Designing a minibinder against the ribonuclease P protein component

Target, the ribonuclease P protein component from Psychroflexus: MSTQGFPKSEHLKSKKAIDELFLKKHSVKGYPIRLMFHQNEEESHKVGFVVPKRLIRLAVSRNKIKRQLREAYRLQKHHIEKLPPQNMMFVLIGKKPLSFQEIEACVLKCLTKLKVKADEKENHIK

Starting binder, 65 residues: DELSEEEELELLQKIYKAFRAYFALRARRAERRRRGGPDDEEEEEDEEEEAALALFLDFEAFDDD

The predicted pose of the binder on its target:
């Protein structure tokens, strides 16, 4: 229960962290979701979610998608718990309507690709 | 339905611009609170805040703490 929480300590808030995400350009895709990421030097993953008005015009729809993204991450974050802490931002990049199950699948695809990229970096350093 | 890679990059740049505006708004509001008074710029700041927050209404990581 507590290991699947989303406490405030895991919320991406820092201007510096957000600047680094956009400047470093590391990302993976589970279309229509893009996951931007950058390793941080803190004690936990930090994650945020963006649903742009340009893609989803109704505020109620954007709030629902954001809630579903957060829930999908919360239930699946254990897949990356052993990685070095990451700053992360999930961004909707397409207009395709999604069920919650589809959002879960997209988030899982993103987290799986992030793990692969993190493992590749570790192996390369060796 | 699918954005091209160029369209995705444009979207990401617009999102980043909105984050910069959001942080600038927060800094100005914090400074105004320290100085203790509204002025005519509050109406413009409210408009800027609304535009930036409309983008950020879908971003939960900015909950106040």
């Amino acid at each position: 229960m507590s290991t699947q929480g989303f406490p405030k300590s895991e919320h991406l808030k820092s201007k510096k962290a957000i600047d680094e995400l956009f400047l470093k350009k590391h990302s993976v895709k589970g279309y229509p979701i893009r996951l931007m990421f950058h390793q941080n030097e803190e004690e936990s993953h930090k994650v945020g979610f963006v649903v742009p008005k340009r893609l989803i015009r109704l505020a109620v729809s954007r709030n629902k998608i954001k809630r579903q993204l957060r829930e999908a991450y919360r239930l699946q974050k254990h897949h990356i718990e052993k990685l070095p802490p990451q700053n992360m931002m999930f961004v909707l990049i397409g207009k395709k309507p999604l069920s919650f199950q589809e959002i879960e699948a997209c988030v899982l695809k993103c987290l799986t690709k992030l793990k692969v990229k993190a493992d590749e970096k570790e192996n390369h350093i060796k | 339905d699918e954005l091209s890679e160029e369209e995705e990059l444009e979207l990401l740049q617009k999102i980043y611009k909105a984050f910069r505006a959001y942080f600038a708004l927060r800094a100005r509001r914090a400074e105004r609170r320290r100085r203790g008074g509204p002025d005519d710029e509050e109406e413009e700041e409210d408009e800027e805040e609304e535009a930036a927050l409309a983008l950020f209404l879908d971003f939960e990581a900015f909950d106040d703490d």

The site combines a hydrophobic patch, including target Ile18, Phe22, Val50 and Met89, with many lysines and arginines. The binder meets it with its first helix and the acidic tail that follows its second helix. All structures and binding outcomes here come from computation, and none was measured. Each candidate is compared with the running best, initially the starting binder, and every swap is in the binder.

What is the effect of Tyr16Arg, Asp58Gly and Ala61Gln on binding?

Prediction: Neutral. On the first helix, Arg16 keeps the tyrosine's contact with target Phe22 but loses its hydrogen bond to target Asp19. In the tail, Gly58 gives up a salt bridge to target Arg62, while Gln61 trades packing on target Leu12 for a hydrogen bond to target Asn63. Gains and losses may cancel.

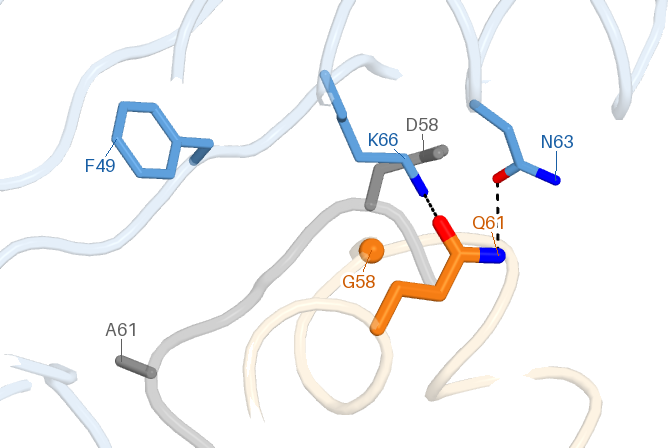
Ala61Gln and Asp58Gly near target Phe49, Asn63 and Lys66, with the old binder overlaid on the new pose; old side chains are gray, new ones orange and target residues blue. Each close-up shows one of several predicted models, with close polar atoms joined by dashes; a bond that most other predictions lack is treated as absent in the text.

Do Phe59Leu, Ala61Gly and Asp64Lys leave affinity intact?

Prediction: Yes, affinity is about the same. Phe59 lies against target Ile18, Gly48, Phe49, Val50 and Met89, whereas the smaller leucine finds no lasting contact. Gly61 only grazes the target, and Lys64 stays loose. The contacts do not explain why losing so much packing is tolerated.

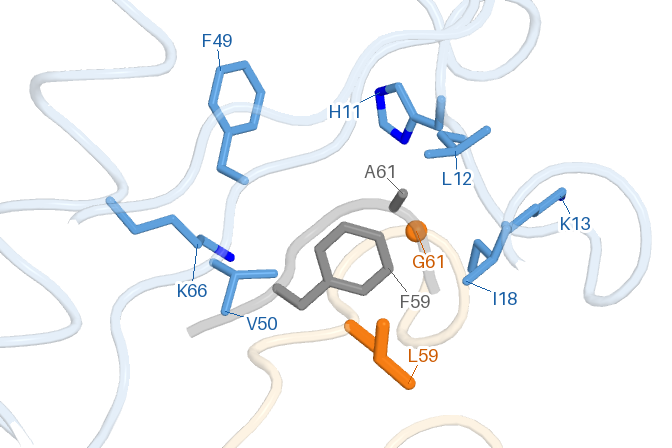
Phe59Leu and Ala61Gly near target Leu12, Ile18, Phe49 and Val50.

Is a candidate with Glu8Leu, Asp64Thr and Asp65Glu at least as good as the running best?

Prediction: No, it falls far short, and no reliable bound arrangement emerges. Glu8, on the first helix, forms salt bridges with target Lys29 and Arg34, which leucine cannot do. That is a plausible cause, since the two tail residues hardly engage the target, but no swap is tested alone.

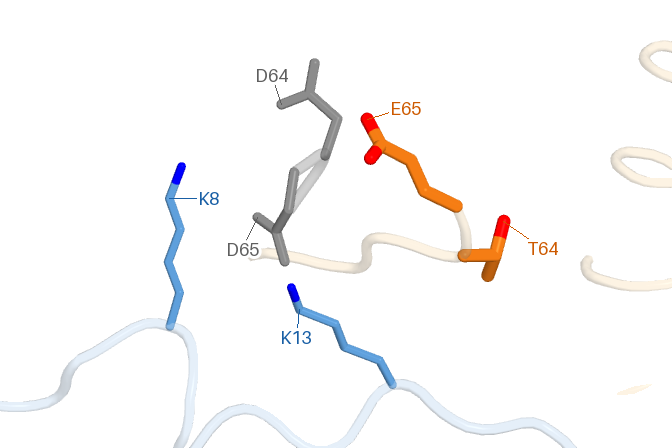
Asp64Thr and Asp65Glu overlaid on the earlier pose, near target Lys8 and Lys13.

How do Tyr16His, Glu60Gln and Ala61Val affect the favourability of binding?

Prediction: It is essentially unaffected. His16 preserves the hydrogen bond to target Asp19 and the packing on target Phe22. Uncharged Gln60 loses the salt bridge to target Arg70, and Val61 leaves target Leu12. A new salt bridge from binder Arg20 to target Asp19 may compensate.

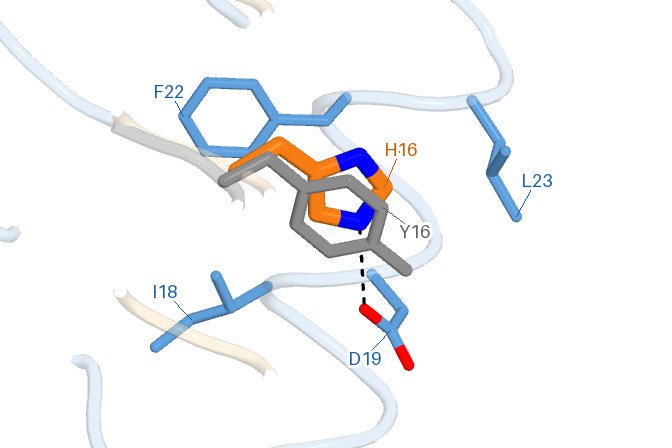
Tyr16His beside target Asp19, Phe22 and Leu23.

Weaker or stronger: the binder with Glu2Leu, Leu11Tyr and Tyr16Phe?

Prediction: Weaker. Leu2 loosens its hold on target Tyr31, and Phe16 lacks the hydroxyl that bonds to target Asp19. Tyr11 retains contact with target Pro52, Leu55 and Ile93 and adds a hydrogen bond to the target's Leu92 backbone. However, binder Ile15 leaves target Val50, so the larger ring may disturb how the helix sits.

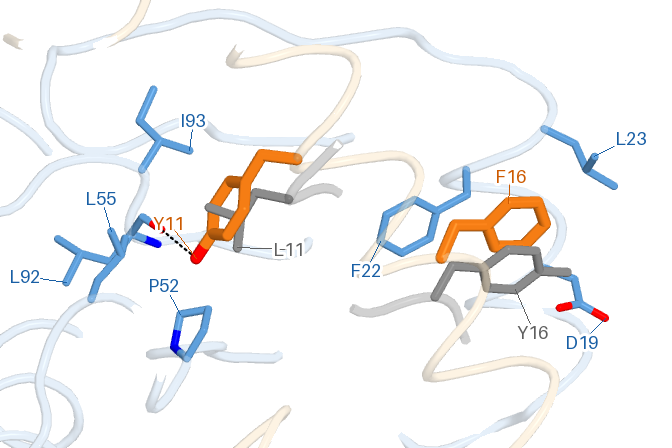
Leu11Tyr and Tyr16Phe with target Asp19, Phe22, Pro52, Leu92 and Ile93.

Do Asp1Glu, Tyr16Arg and Glu60Asp compromise recognition of the target?

Prediction: No, recognition is about the same. Glu1 merely brushes the target, and Arg16 again rests on target Phe22. The shorter Asp60 loses target Lys66 and Arg70, which suggests these contacts are dispensable in this design.

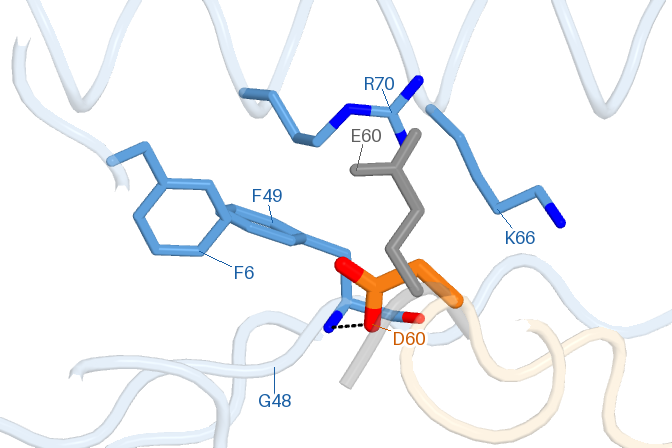
Glu60Asp near target Phe49, Lys66 and Arg70.

What do Leu12Met, Asp58Gly and Glu60Asp do to binding?

Prediction: Neutral. On the first helix, the longer Met12 reaches beyond target Arg34 to Phe22, Met36 and Val91. The tail loses its salt bridges to target Arg62 and Arg70, while Asp60 and the Gly58 backbone engage target Lys66. The extra packing brings no net gain.

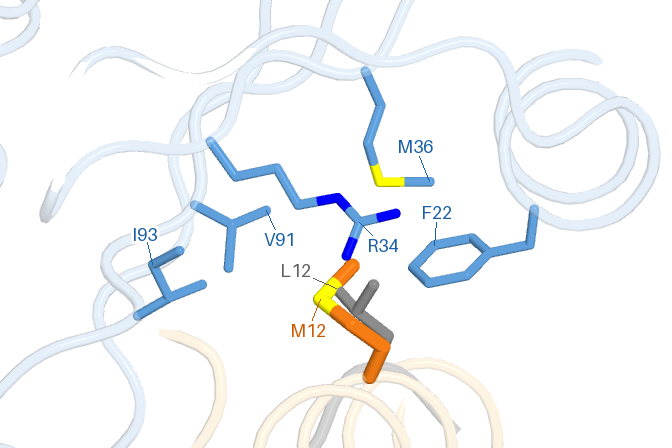
Leu12Met among target Phe22, Arg34, Met36 and Val91.

Does affinity survive Leu11Phe, Phe23Leu and Asp64Thr?

Prediction: No, it drops sharply, and the binder cannot be placed with confidence. In the running best, Leu11 fits against target Pro52, Leu55 and Ile93, and binder Phe23 covers target Lys15 and Ile18. Added bulk at one site and lost bulk at the other could unseat the helix. Asp64Thr, present in both collapses so far, cannot be cleared either.

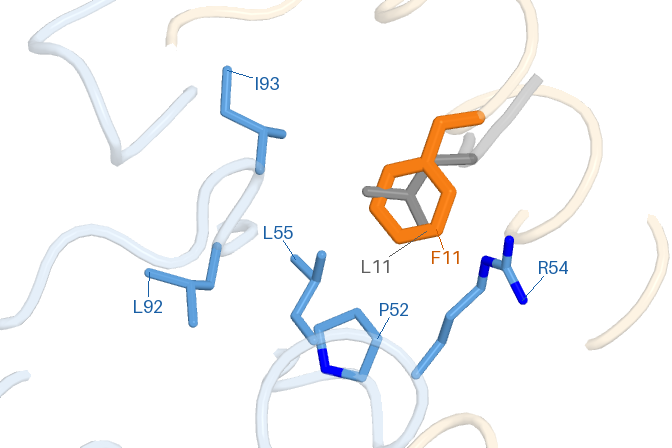
Leu11Phe near target Pro52, Leu55 and Ile93.

Does the candidate with Tyr16Thr, Phe19Trp and Phe62Leu match the running best?

Prediction: No, it is far behind, with no dependable model of the complex. Binder Phe19 sits on target Ile18, Phe22, Val50 and Met89, where tryptophan may be too large. Position 16 has tolerated other swaps and binder Phe62 has no stable contact, so suspicion falls mainly on Trp19.

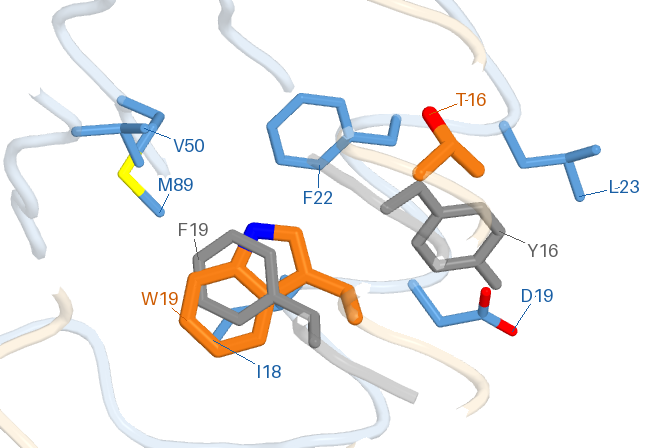
Phe19Trp and Tyr16Thr near target Ile18, Asp19, Phe22, Val50 and Met89.

How does the favourability of binding respond to Tyr16Arg, Phe56Gln and Phe59Tyr?

Prediction: It goes up, and this candidate becomes the running best. Tyr59 keeps the phenylalanine's packing and adds a hydrogen bond to the target's Leu12 backbone. Gln56, on the second helix, replaces an unengaged ring and pairs backbone to backbone with target Lys53, as binder Phe62 now does with target Val47. Arg16, on target Phe22 and Leu23, has appeared only in neutral candidates before, so the other two swaps are likelier contributors.

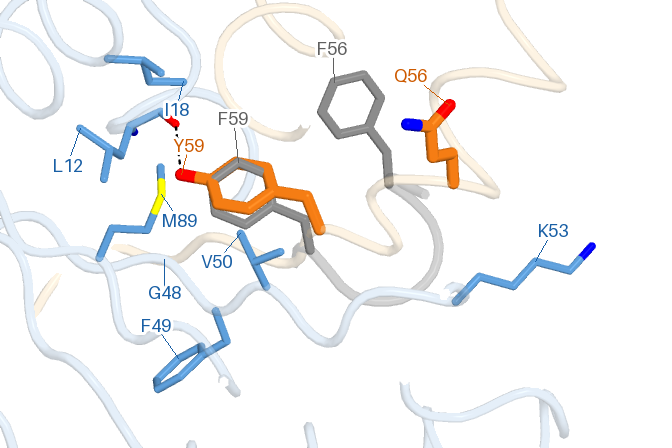
Phe59Tyr and Phe56Gln with target Leu12, Ile18, Phe49, Val50 and Lys53.

Is binding weaker or stronger with Lys14Glu, Ala61Val and Asp64Glu?

Prediction: Weaker. Glu14, on the first helix, turns a like-charge encounter with target Arg54 into a salt bridge. But Asp64 in the running best engages target His45, Tyr73 and Lys77, and Glu64 holds none of them. Val61 also leaves target Leu12. The tail's losses seem to outweigh the improved charge pairing.

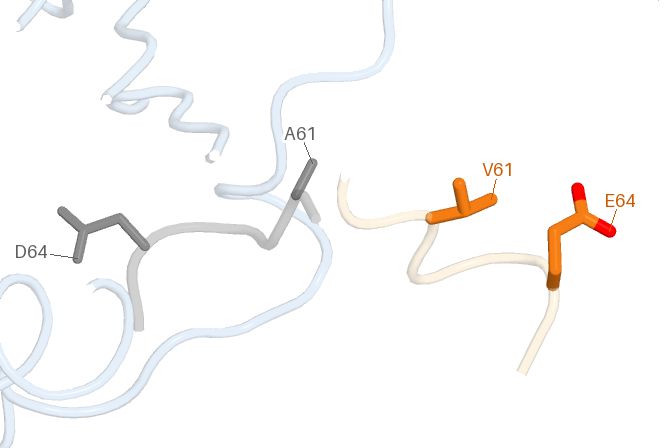
Asp64Glu and Ala61Val, with the old binder overlaid on the new pose and no target residue close enough to draw.

Do Arg16Phe, Asp58His and Phe62Asp impair recognition?

Prediction: Yes, recognition is compromised. Phe16 still packs on target Phe22 and Leu23. His58 hydrogen-bonds to target Asn63 but forfeits salt bridges to target Arg62 and Lys66. Asp62 abandons the phenylalanine's contacts with target Val47, Phe49 and Arg70, probably loosening the tail.

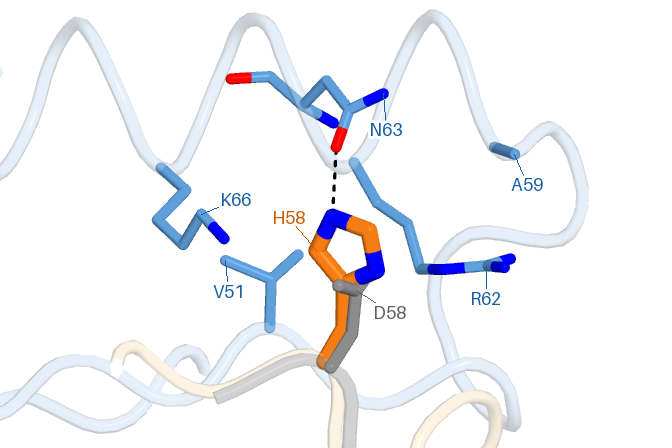
Asp58His near target Val51, Arg62, Asn63 and Lys66.

What is the effect of Phe19Met, Ala61Leu and Asp63Glu?

Prediction: Strongly negative. Met19 still touches target Ile18, Phe22 and Met89 but misses Val50, suggesting that a flexible chain fills this patch less well than a ring. Leu61 loses target Leu12, and Glu63 loses the aspartate's hydrogen bond to target His11 and salt bridge to target Lys46. Both helix and tail may contribute.

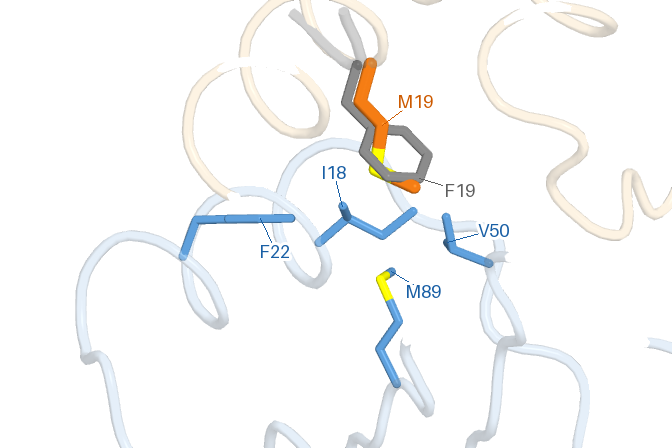
Phe19Met against target Ile18, Phe22, Val50 and Met89.

Do Arg16Ile, Ala61Glu and Asp63Leu leave affinity intact?

Prediction: No, affinity drops. Ile16 keeps target Phe22 but not Leu23, and Glu61 shifts from target Leu12 to His11. Leucine cannot reproduce the polar bonds of Asp63 to target His11 and Lys46. Binder Leu11 and Leu12 also shed contacts, so the cost may extend beyond the tail.

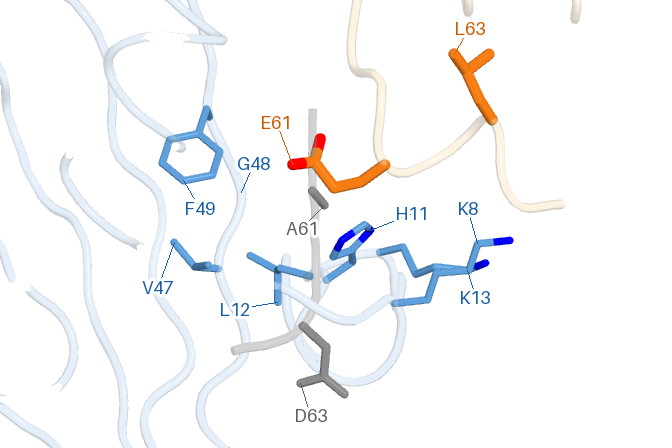
Ala61Glu and Asp63Leu near target Lys8, His11, Leu12 and Lys13.

Does the candidate with Ile15Tyr, Arg16Ser and Glu60Asn hold its own against the running best?

Prediction: Yes, it roughly matches it, in a shifted pose. On the first helix, Tyr15 adds target Pro52 to its contacts with Phe22 and Val50, and Ser16 still touches target Phe22. Asn60 replaces the salt bridge to target Arg70 with a hydrogen bond to Lys66. Binder Leu11 and Leu12 lose packing while binder Glu7 pairs with target Arg54, apparently an even trade.

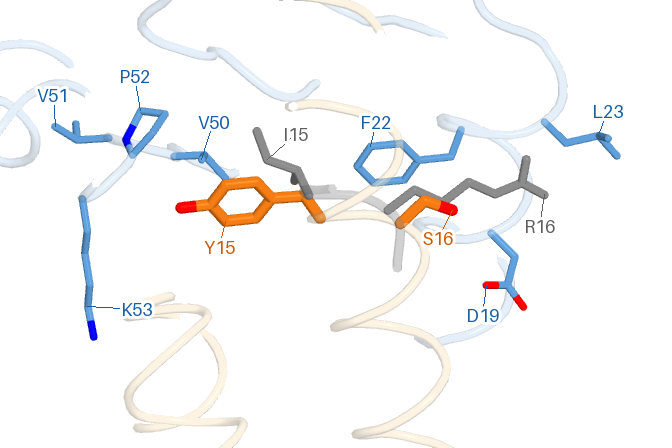
Ile15Tyr and Arg16Ser near target Phe22, Val50 and Pro52.

How do Leu55Asp, Asp58Gly and Ala61Gln affect the favourability of binding?

Prediction: It goes up, and this candidate becomes the running best. On the second helix, Leu55 only packs against target Lys53, whereas Asp55 forms salt bridges with target Lys53 and Arg62. Gly58 gives up its own salt bridges but pairs with the target's Val51 backbone, and Gln61 hydrogen-bonds to the target's Phe49 backbone. These two swaps brought no gain alongside Tyr16Arg earlier, so they may need Asp55 to take over target Arg62, or depend on the swaps carried in since.

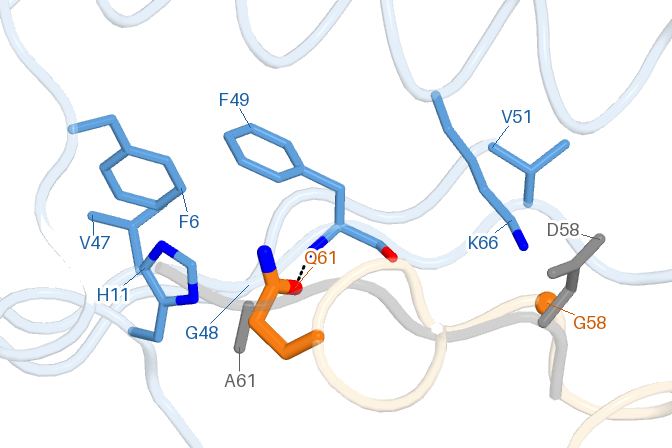
Ala61Gln and Asp58Gly with target His11, Gly48, Phe49 and Val51.

Weaker or stronger: the binder with Leu12Met, Glu60Asp and Asp63Glu?

Prediction: Weaker. Met12 adds packing on target Met36 and Val91. Asp60 forms salt bridges with target Lys66 and Arg70 but loses its backbone pairing with target Phe49, a partner binder Gln61 also loses. Glu63 drops the aspartate's salt bridge to target Lys66. The first two swaps were tolerated earlier, which points toward Glu63, though the tail is now arranged differently.

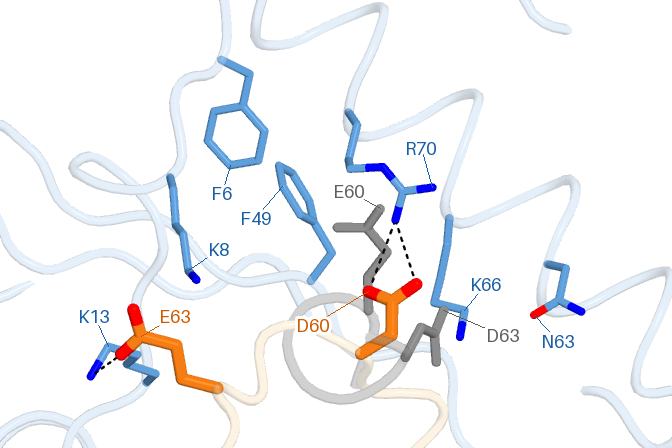
Glu60Asp and Asp63Glu near target Phe49, Lys66 and Arg70.

The overall best carries Tyr16Arg, Leu55Asp, Phe56Gln, Asp58Gly, Phe59Tyr and Ala61Gln. It is predicted to bind far better than the starting binder, with a confidently modelled interface.

Final binder: DELSEEEELELLQKIRKAFRAYFALRARRAERRRRGGPDDEEEEEDEEEEAALADQLGYEQFDDD

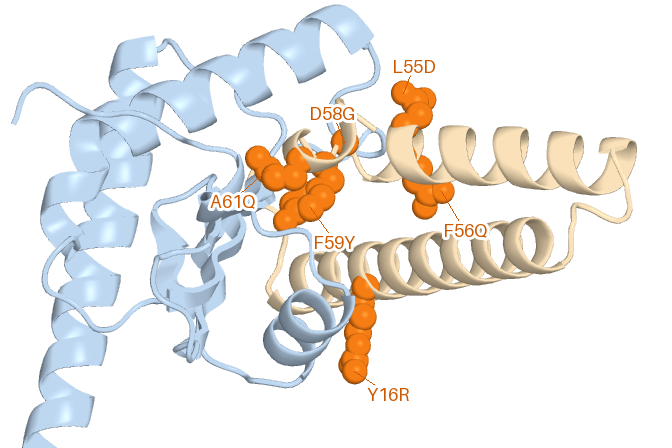
The final complex, with the target pale blue, the binder pale orange and side chains that differ from the start as orange spheres.

What does this target want from a binder? On the first helix, the predictions favor phenylalanine at 19 on the hydrophobic patch, flanked by Leu11 and Phe23, with an acid at 8 facing target Lys29 and Arg34. Binder positions 12, 15 and 16 are more forgiving. Further along, they favor an acid at 55 between target Lys53 and Arg62, and a tyrosine at 59 that both packs and hydrogen-bonds. Binder Gln56, Gly58, Glu60 and Gln61 bond to the target's backbone, and the closing aspartates meet target lysines.

The predictions argue against aromatic rings at binder position 11, against replacing Glu8, Phe19, Phe23 or Asp63, and against changing Asp64 once it is engaged. Because swaps always come in groups, these warnings are inferences. An added contact offers little when the helix or tail loses its seating elsewhere.